Target, a cupin type-2 domain-containing protein from the Microgenomates group: MNHKENIDTLPTEQIHDGTAFVKRLVRVGKKNGRLQTFNYAWIKKGGQLESHAHPDGIEYYYFLSGSGKMLLDKDWLDVNSGDFVIVPPKTTHSLKNPHNEDLKFLTIRTLLT

Starting binder, a minibinder: MKKETRKLLEEIFKEVFEAIEEMKEDADEEYEEDVREVDEDEDLPEEEKREIKEELKYDHEDDKDLLEQAERRIKKFKKAILAR

In silico complex, binder last:
Amino acid sequence: MNHKENIDTLPTEQIHDGTAFVKRLVRVGKKNGRLQTFNYAWIKKGGQLESHAHPDGIEYYYFLSGSGKMLLDKDWLDVNSGDFVIVPPKTTHSLKNPHNEDLKFLTIRTLLT
Amino acid sequence: MKKETRKLLEEIFKEVFEAIEEMKEDADEEYEEDVREVDEDEDLPEEEKREIKEELKYDHEDDKDLLEQAERRIKKFKKAILAR
Repeated sequence: MNHKENIDTLPTEQIHDGTAFVKRLVRVGKKNGRLQTFNYAWIKKGGQLESHAHPDGIEYYYFLSGSGKMLLDKDWLDVNSGDFVIVPPKTTHSLKNPHNEDLKFLTIRTLLT
Repeated sequence: MKKETRKLLEEIFKEVFEAIEEMKEDADEEYEEDVREVDEDEDLPEEEKREIKEELKYDHEDDKDLLEQAERRIKKFKKAILAR
């Protein structure tokens, strides 16, 4: 008997030019809940998530494997497996993978309070 | 895993599960209000009221199922992350 759920069976969405990918663990039609996103994501070699900001939510990144570079407003950070990053509202952020290994991470966005 | 990181993850997962419970409660309240609005509509024939309420019921059940699936997946993911 198989009780395992495999996240590989969730739909994969490509971001822009096919170098970043997302699987959504929360798929509800209504967008008003405090939990906005819970995603498993990865960025291939040379890929990136373009710079953006969220106006009214806090976003958490937990890096599962690989390494990369993350922009928070004006500050570049090295990110590695096991790192945890908090992105406050209205904080411009982006993420690059200049390395061969896929950069895999969890993103969670919640509305404040 | 560092002690500080584990503590932050536990707090975030707690917030995530609380948010899911809020979303379930909000879905129940929205359903009850939608049903009430249909029942109170004096311009709808009874057969149309019945058809609309059946659709509301199925949509509500689907929304709840998706939230419960999300909750189960996130619980398993939490266990895997906090194990290492």

Each effect reported here rests on a predicted interface, so structures and outcomes alike were computed, not measured.

## Step 1: Glu15→Tyr + Ile20→Trp

Carrying Glu15→Tyr + Ile20→Trp, the predicted complex appeared far less stable than that of the reference, initially the starting binder. On the binder's first helix, Glu15 had formed a salt bridge with target Arg34 and hydrogen bonds to target Tyr60 and Thr110, while Ile20 lay against target Leu35. The variant could not be placed reliably. Lost charge or added bulk may have been responsible.

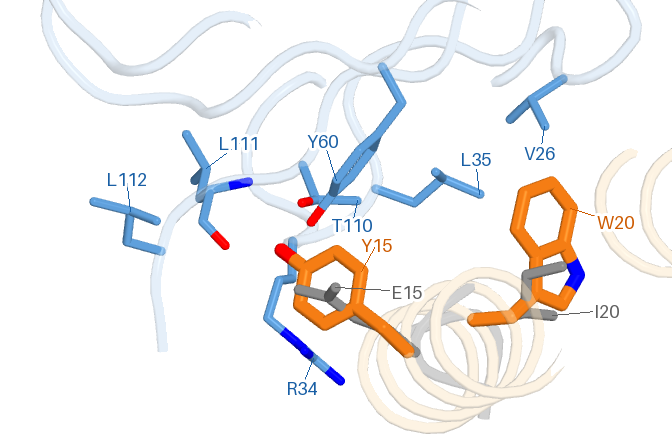
Glu15→Tyr + Ile20→Trp overlaid on the reference pose near target Arg34, Leu35, Tyr60 and Thr110, with old side chains gray, new ones orange and target residues blue. These views use one predicted model apiece and draw its polar contacts as dashes; the description keeps to bonds found in a majority of the models.

## Step 2: Glu18→Gln + Glu22→Ile

Modeling suggested that, upon Glu18→Gln + Glu22→Ile, the binder lost much of its affinity, and its position became uncertain. In the first helix, Glu22 had paired with target Arg34, which Glu18 only grazed. Removing two negative charges near that arginine was a plausible cause.

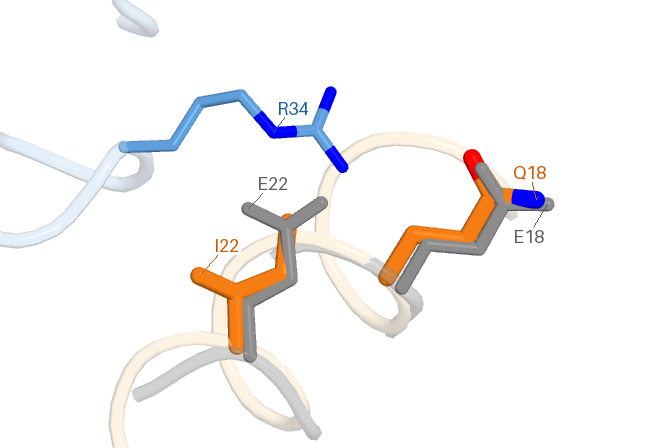
Glu18→Gln + Glu22→Ile overlaid on the reference pose beside target Arg34.

## Step 3: Leu9→Ile + Glu30→His

The Leu9→Ile + Glu30→His variant was predicted to bind far less tightly than the reference. Leu9 had rested on target Tyr62 and Phe84, and Glu30, farther along the first helix, had formed a salt bridge with target Lys30. No dependable pose emerged to distinguish the effect of a reshaped hydrophobic side chain from that of a lost charge.

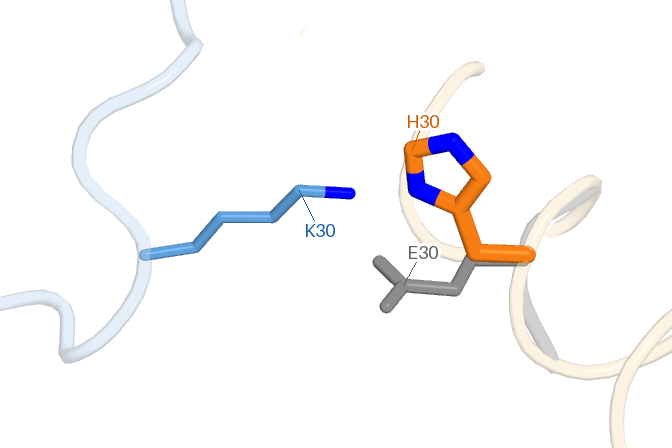
Glu30→His overlaid on the reference pose beside target Lys30.

## Step 4: Thr5→Ile

Once Thr5→Ile was made, the modeled grip became far looser, with no clear placement. Thr5, early in the first helix, had only brushed target Tyr62, Gly82 and Phe84. Isoleucine is larger and lacks the hydroxyl, but such faint contacts did not explain so large a loss.

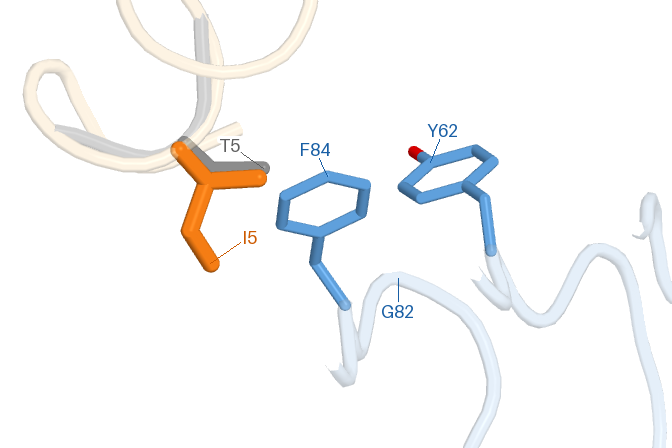
Thr5→Ile overlaid on the reference pose near target Tyr62, Gly82 and Phe84.

## Step 5: Met1→Ile + Ile12→Phe

For Met1→Ile + Ile12→Phe, the computed result was a large loss of binding relative to the reference. The binder's terminal Met1 had scarcely reached target Tyr62, whereas Ile12 in the first helix sat against target Tyr60 and Phe84. A phenyl ring may have crowded those aromatics, though the pose was too uncertain to tell and neither mutation was tested alone.

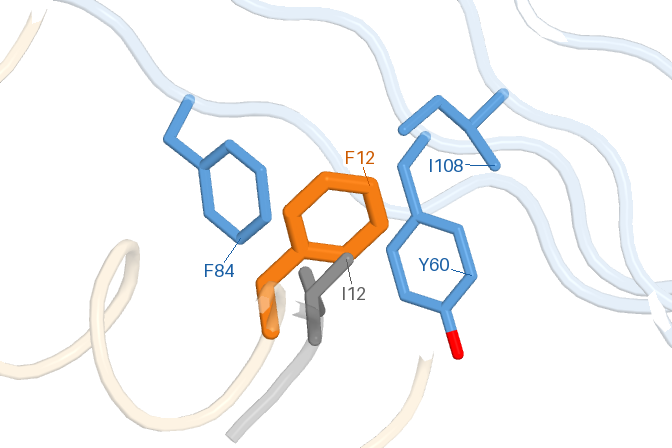
Ile12→Phe with target Tyr60, Phe84 and Ile108.

## Step 6: Ala27→Thr + Asp65→Arg

With Ala27→Thr + Asp65→Arg, the predicted complex appeared more stable than the reference. Neither position, one on each helix, touched the target consistently before or after, and binder Arg72 lost its salt bridge with target Glu5. The contacts therefore did not explain the gain. Both mutations entered the reference.

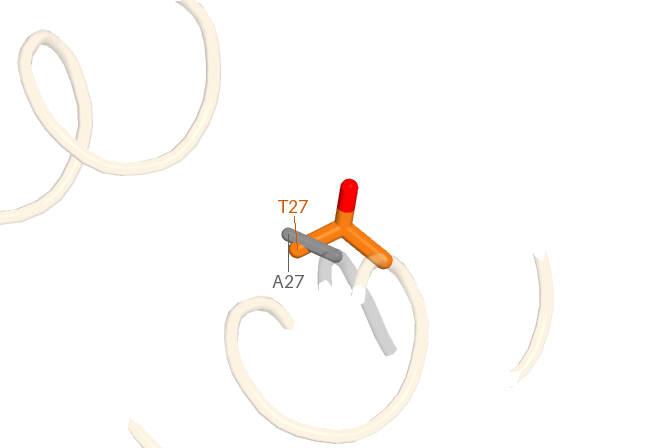
Ala27→Thr, with no target residue near enough to be drawn.

## Step 7: Glu15→Thr

Modeling suggested that Glu15→Thr cost the binder much of its affinity and left it without a reliable pose. Glu15 had held target Arg34 by a salt bridge and target Thr110 by a hydrogen bond. Threonine is short and neutral, so this single mutation implied that glutamate's charge, reach or both mattered, consistent with step 1.

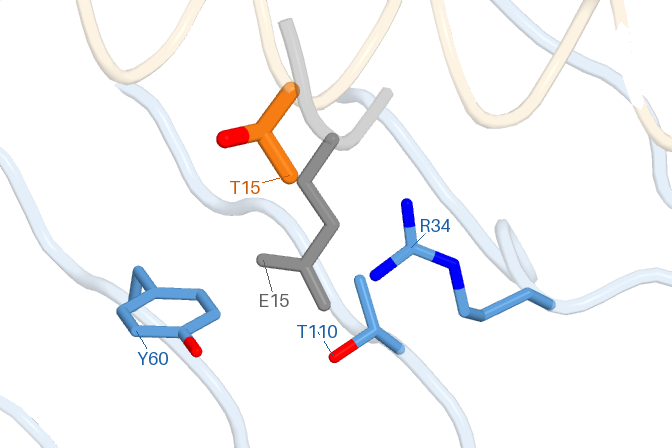
Glu15→Thr with target Arg34, Tyr60 and Thr110.

## Step 8: Leu8→Ile + Met23→Trp

The Leu8→Ile + Met23→Trp variant was expected to bind far more weakly than the reference. Along the first helix, Leu8 had contacted target Phe84, and Met23 had lain against target Asn32, Gly33 and Leu35. The variant found no convincing position. Isoleucine's branching near the backbone or tryptophan's bulk could have disturbed the fit.

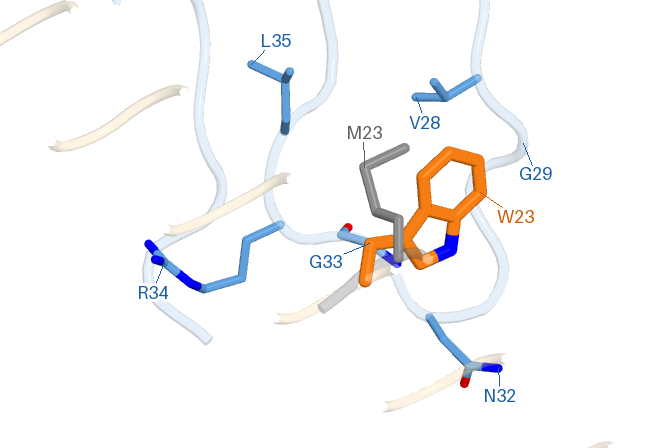
Met23→Trp with target Val28, Asn32, Gly33 and Leu35.

## Step 9: Leu66→Val

After Leu66→Val, the predicted hold on the target was far looser and the placement doubtful. Leu66, on the second helix, had leaned on target Arg27 and Val28. Valine may be too short to reach that loop, and it also favors helices less than leucine does.

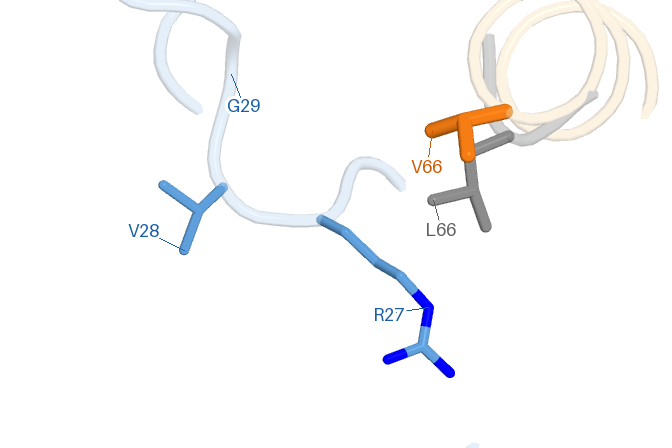
Leu66→Val with target Arg27, Val28 and Gly29.

## Step 10: Met23→His + Glu30→Asn

For Met23→His + Glu30→Asn, computed binding was about level with the reference. Like methionine, His23 contacted target Asn32 and Gly33, but it exchanged target Leu35 for Val28 and hydrogen-bonded to the backbone of target Lys31 and Gly33. Binder Glu30 had no lasting contact in this reference, and Asn30 only skimmed target Lys31. The new polar bonds may have offset lost hydrophobic contact. The reference was kept.

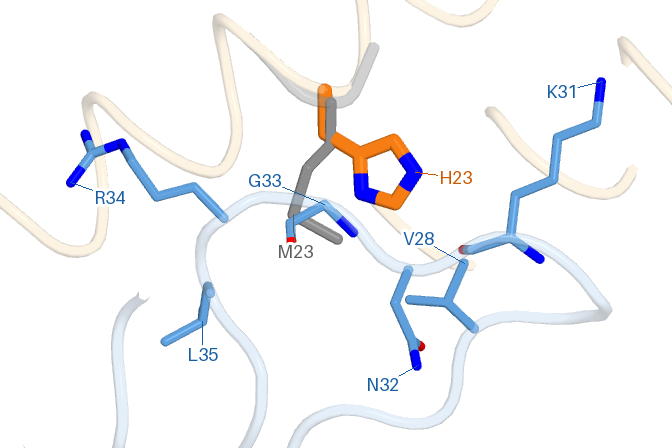
Met23→His with target Val28, Lys31, Asn32, Gly33 and Leu35.

## Step 11: Val16→Tyr + Ile81→Glu

Carrying Val16→Tyr + Ile81→Glu, the modeled complex appeared far less stable, with no trustworthy arrangement. Val16 in the first helix had nestled among target Leu35, Phe38 and Ile108, and Ile81 in the second had met target Leu64. A large ring at one hydrophobic site or a charge at the other could account for the loss.

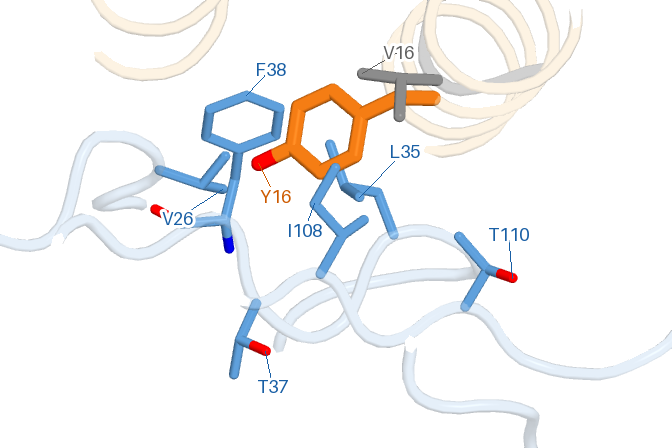
Val16→Tyr overlaid on the reference pose near target Leu35, Phe38 and Ile108.

## Step 12: Ile12→Val

Modeling suggested that, upon Ile12→Val, the binder gained affinity. Val12 kept isoleucine's contacts with target Tyr60 and Phe84, although binder Phe77 lost contact with target Phe38. Being one carbon smaller may have let the first helix sit more comfortably, an inference consistent with the phenylalanine variant in step 5. This variant became the reference.

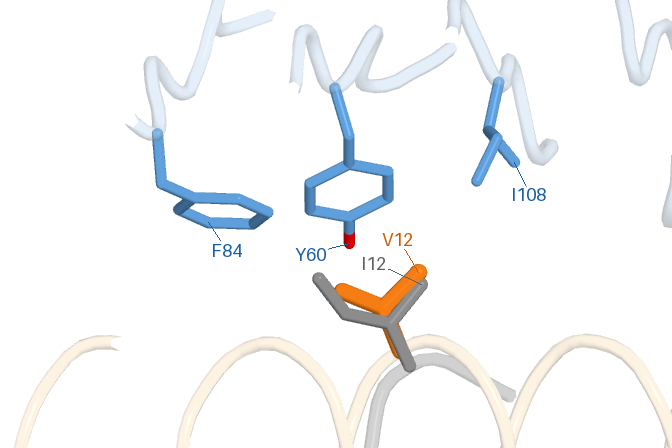
Ile12→Val with target Tyr60, Phe84 and Ile108.

## Step 13: Leu8→Asp + Glu15→Asn

The Leu8→Asp + Glu15→Asn variant was predicted to bind far less tightly than the reference and had no settled pose. Aspartate put a charge where Leu8 had covered target Phe84. Asparagine shortened and neutralized the side chain that had linked target Arg34, Tyr60 and Thr110. Either could have been costly.

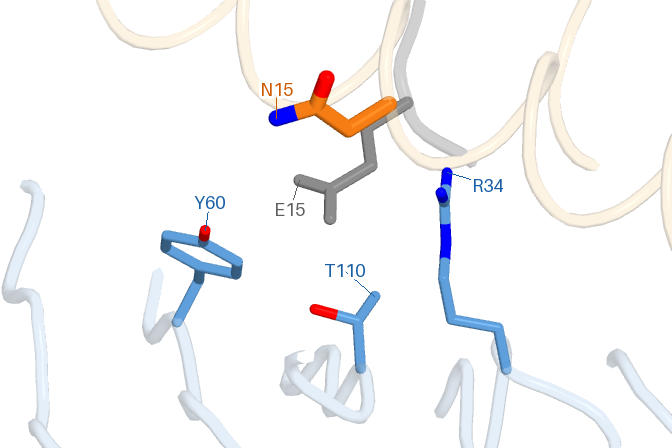
Glu15→Asn with target Arg34, Tyr60 and Thr110.

## Step 14: Leu9→Met + Phe13→Trp

Once Leu9→Met + Phe13→Trp was made, the modeled grip was looser than the reference's. Both first-helix positions kept their partners: target Tyr62 and Phe84 for Met9, and target Phe38 for Trp13. Elsewhere, target Tyr62 traded contact with binder Ile81 for binder Met1, and binder Val16 reached target Ile108. Binder Arg73 swapped a hydrogen bond to target Thr9 for a salt bridge with target Glu5. The new shapes may have shifted the helices, but no contact clearly explained the loss.

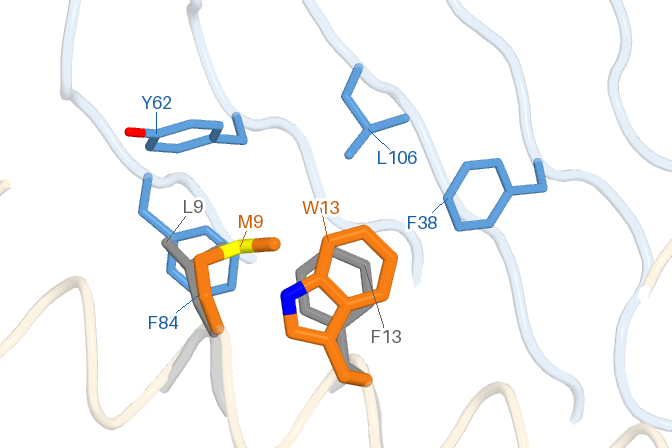
Leu9→Met + Phe13→Trp with target Phe38, Tyr62, Phe84 and Leu106.

## Step 15: Val12→Phe + Val16→Glu

For Val12→Phe + Val16→Glu, the prediction was a large loss of binding, without a credible pose. Val12 had faced target Tyr60 and Phe84, and Val16, one turn along, target Leu35 and Phe38. These hydrophobic surfaces probably accommodated small nonpolar side chains better than a ring or a carboxylate.

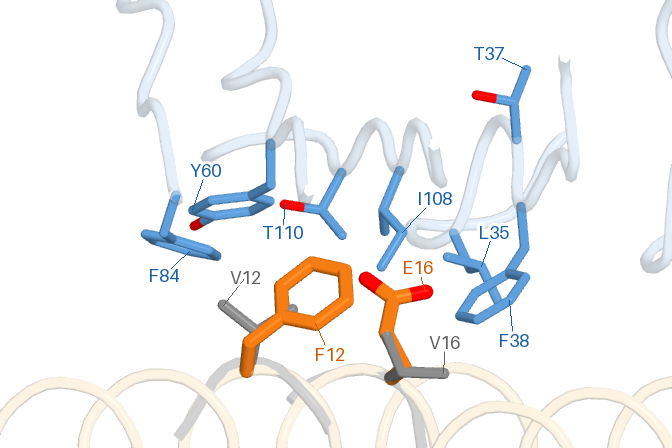
Val12→Phe + Val16→Glu overlaid on the reference pose near target Leu35, Phe38, Tyr60 and Phe84.

## Step 16: Glu15→His + Ile74→Ser

With Glu15→His + Ile74→Ser, the computed complex appeared far less stable and its geometry was unresolved. Histidine lacks the negative charge with which Glu15 had engaged target Arg34. On the second helix, small, polar serine was unlikely to cover target Leu25 and Phe38 as Ile74 had. The two effects could not be separated.

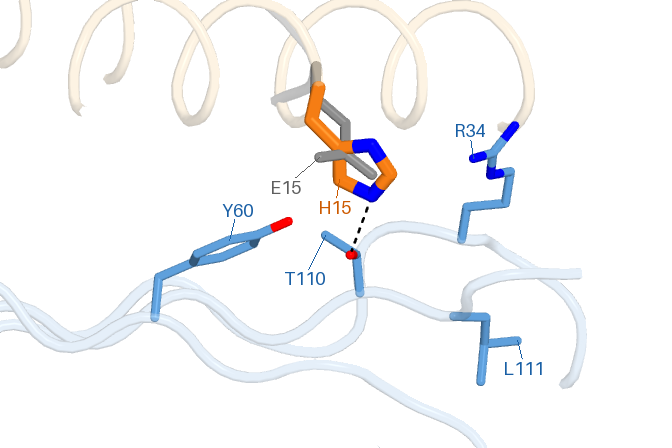
Glu15→His with target Arg34, Tyr60 and Thr110.

## Step 17: Asp26→Tyr + Gln69→Tyr

Modeling suggested that, upon Asp26→Tyr + Gln69→Tyr, the binder lost much of its affinity and could no longer be placed reliably. Neither Asp26 in the first helix nor Gln69 in the second had made persistent target contacts, so the contacts left this result unexplained.

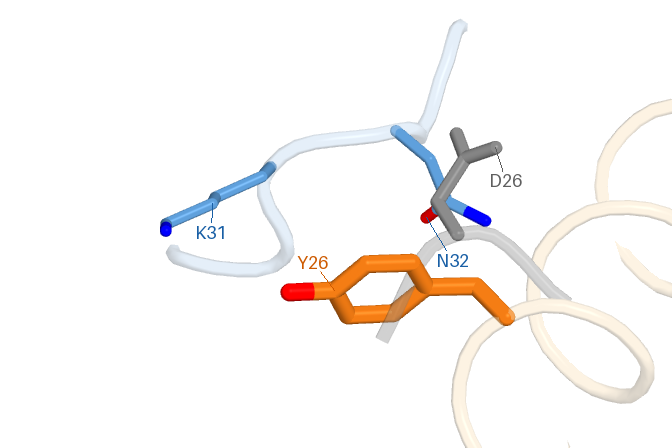
Asp26→Tyr near target Lys31 and Asn32.

## Step 18: Asp26→Asn + Arg65→Tyr

The Asp26→Asn + Arg65→Tyr variant was expected to bind more tightly than the reference. Unlike aspartate, Asn26 lay against target Asn32 and hydrogen-bonded to its backbone, while binder position 65 still had no regular partner. Binder Glu30, Asp63 and Ala80 gained contacts with target Asn32, Val28 and Met1, respectively. Binder Glu15, Met23 and Ile74 lost theirs with target Tyr60, Gly33 and Leu25. A compact amide may suit this loop better than aspartate or tyrosine, though neither mutation was isolated. Both were kept.

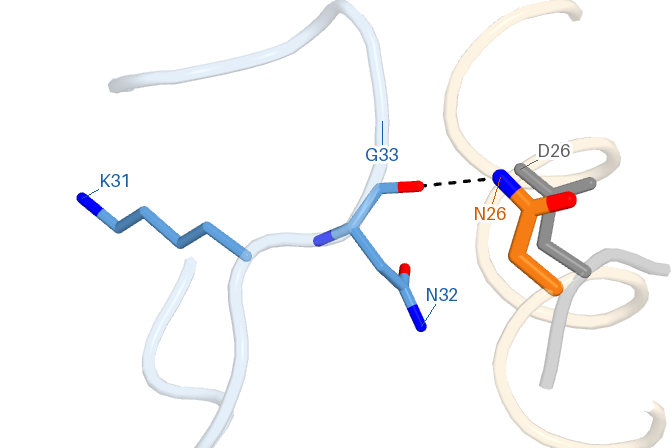
Asp26→Asn with target Lys31, Asn32 and Gly33.

## The final design

The best design overall came from step 18. It differed from the start by Ile12→Val + Asp26→Asn + Ala27→Thr + Asp65→Tyr, and was predicted to bind far better, with a confidently modeled interface.

Final binder: MKKETRKLLEEVFKEVFEAIEEMKENTDEEYEEDVREVDEDEDLPEEEKREIKEELKYDHEDDKYLLEQAERRIKKFKKAILAR

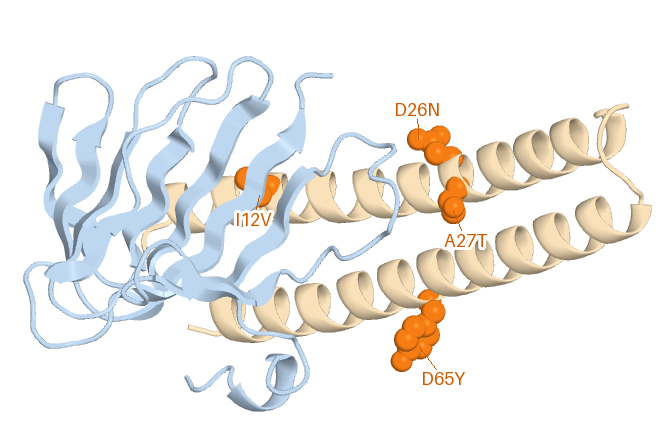
The whole final complex, with the target pale blue, the binder pale orange and side chains that differ from the start as orange spheres.

## What the predictions favored

On the first helix, the predictions favored a close-fitting hydrophobic face. Binder Leu8, Leu9 and Val12 covered target Tyr60, Tyr62 and Phe84, while binder Phe13, Val16 and Ile20 covered target Leu35 and Phe38. At position 12, valine outperformed isoleucine in a direct comparison.

Beside this face, acidic residues were favored opposite target Arg34, which paired with binder Glu15 and Glu22. Every variant lacking Glu15 fared far worse. The surrounding target loop took polar partners, with binder Asn26 and Glu30 at target Asn32 and binder Asp34 at target Lys30.

On the second helix, binder Leu66 and Leu67 met target Val28, binder Ile74 met target Phe38, and binder Ile81 met target Tyr62 and Leu64. Binder Arg73 hydrogen-bonded to target Asn6 and Thr9, and binder Phe77 filled a site that included target Ile7, Leu25, Tyr40 and Leu106. Of these positions only Leu66 was mutated alone, and leucine was strongly preferred over valine.

The predictions argued against removing the acids near target Arg34, shortening binder Leu66 or putting isoleucine at binder position 5. They also disfavored larger rings at binder positions 12 and 16 and charged or polar residues on the hydrophobic face, although that evidence came only from paired mutations.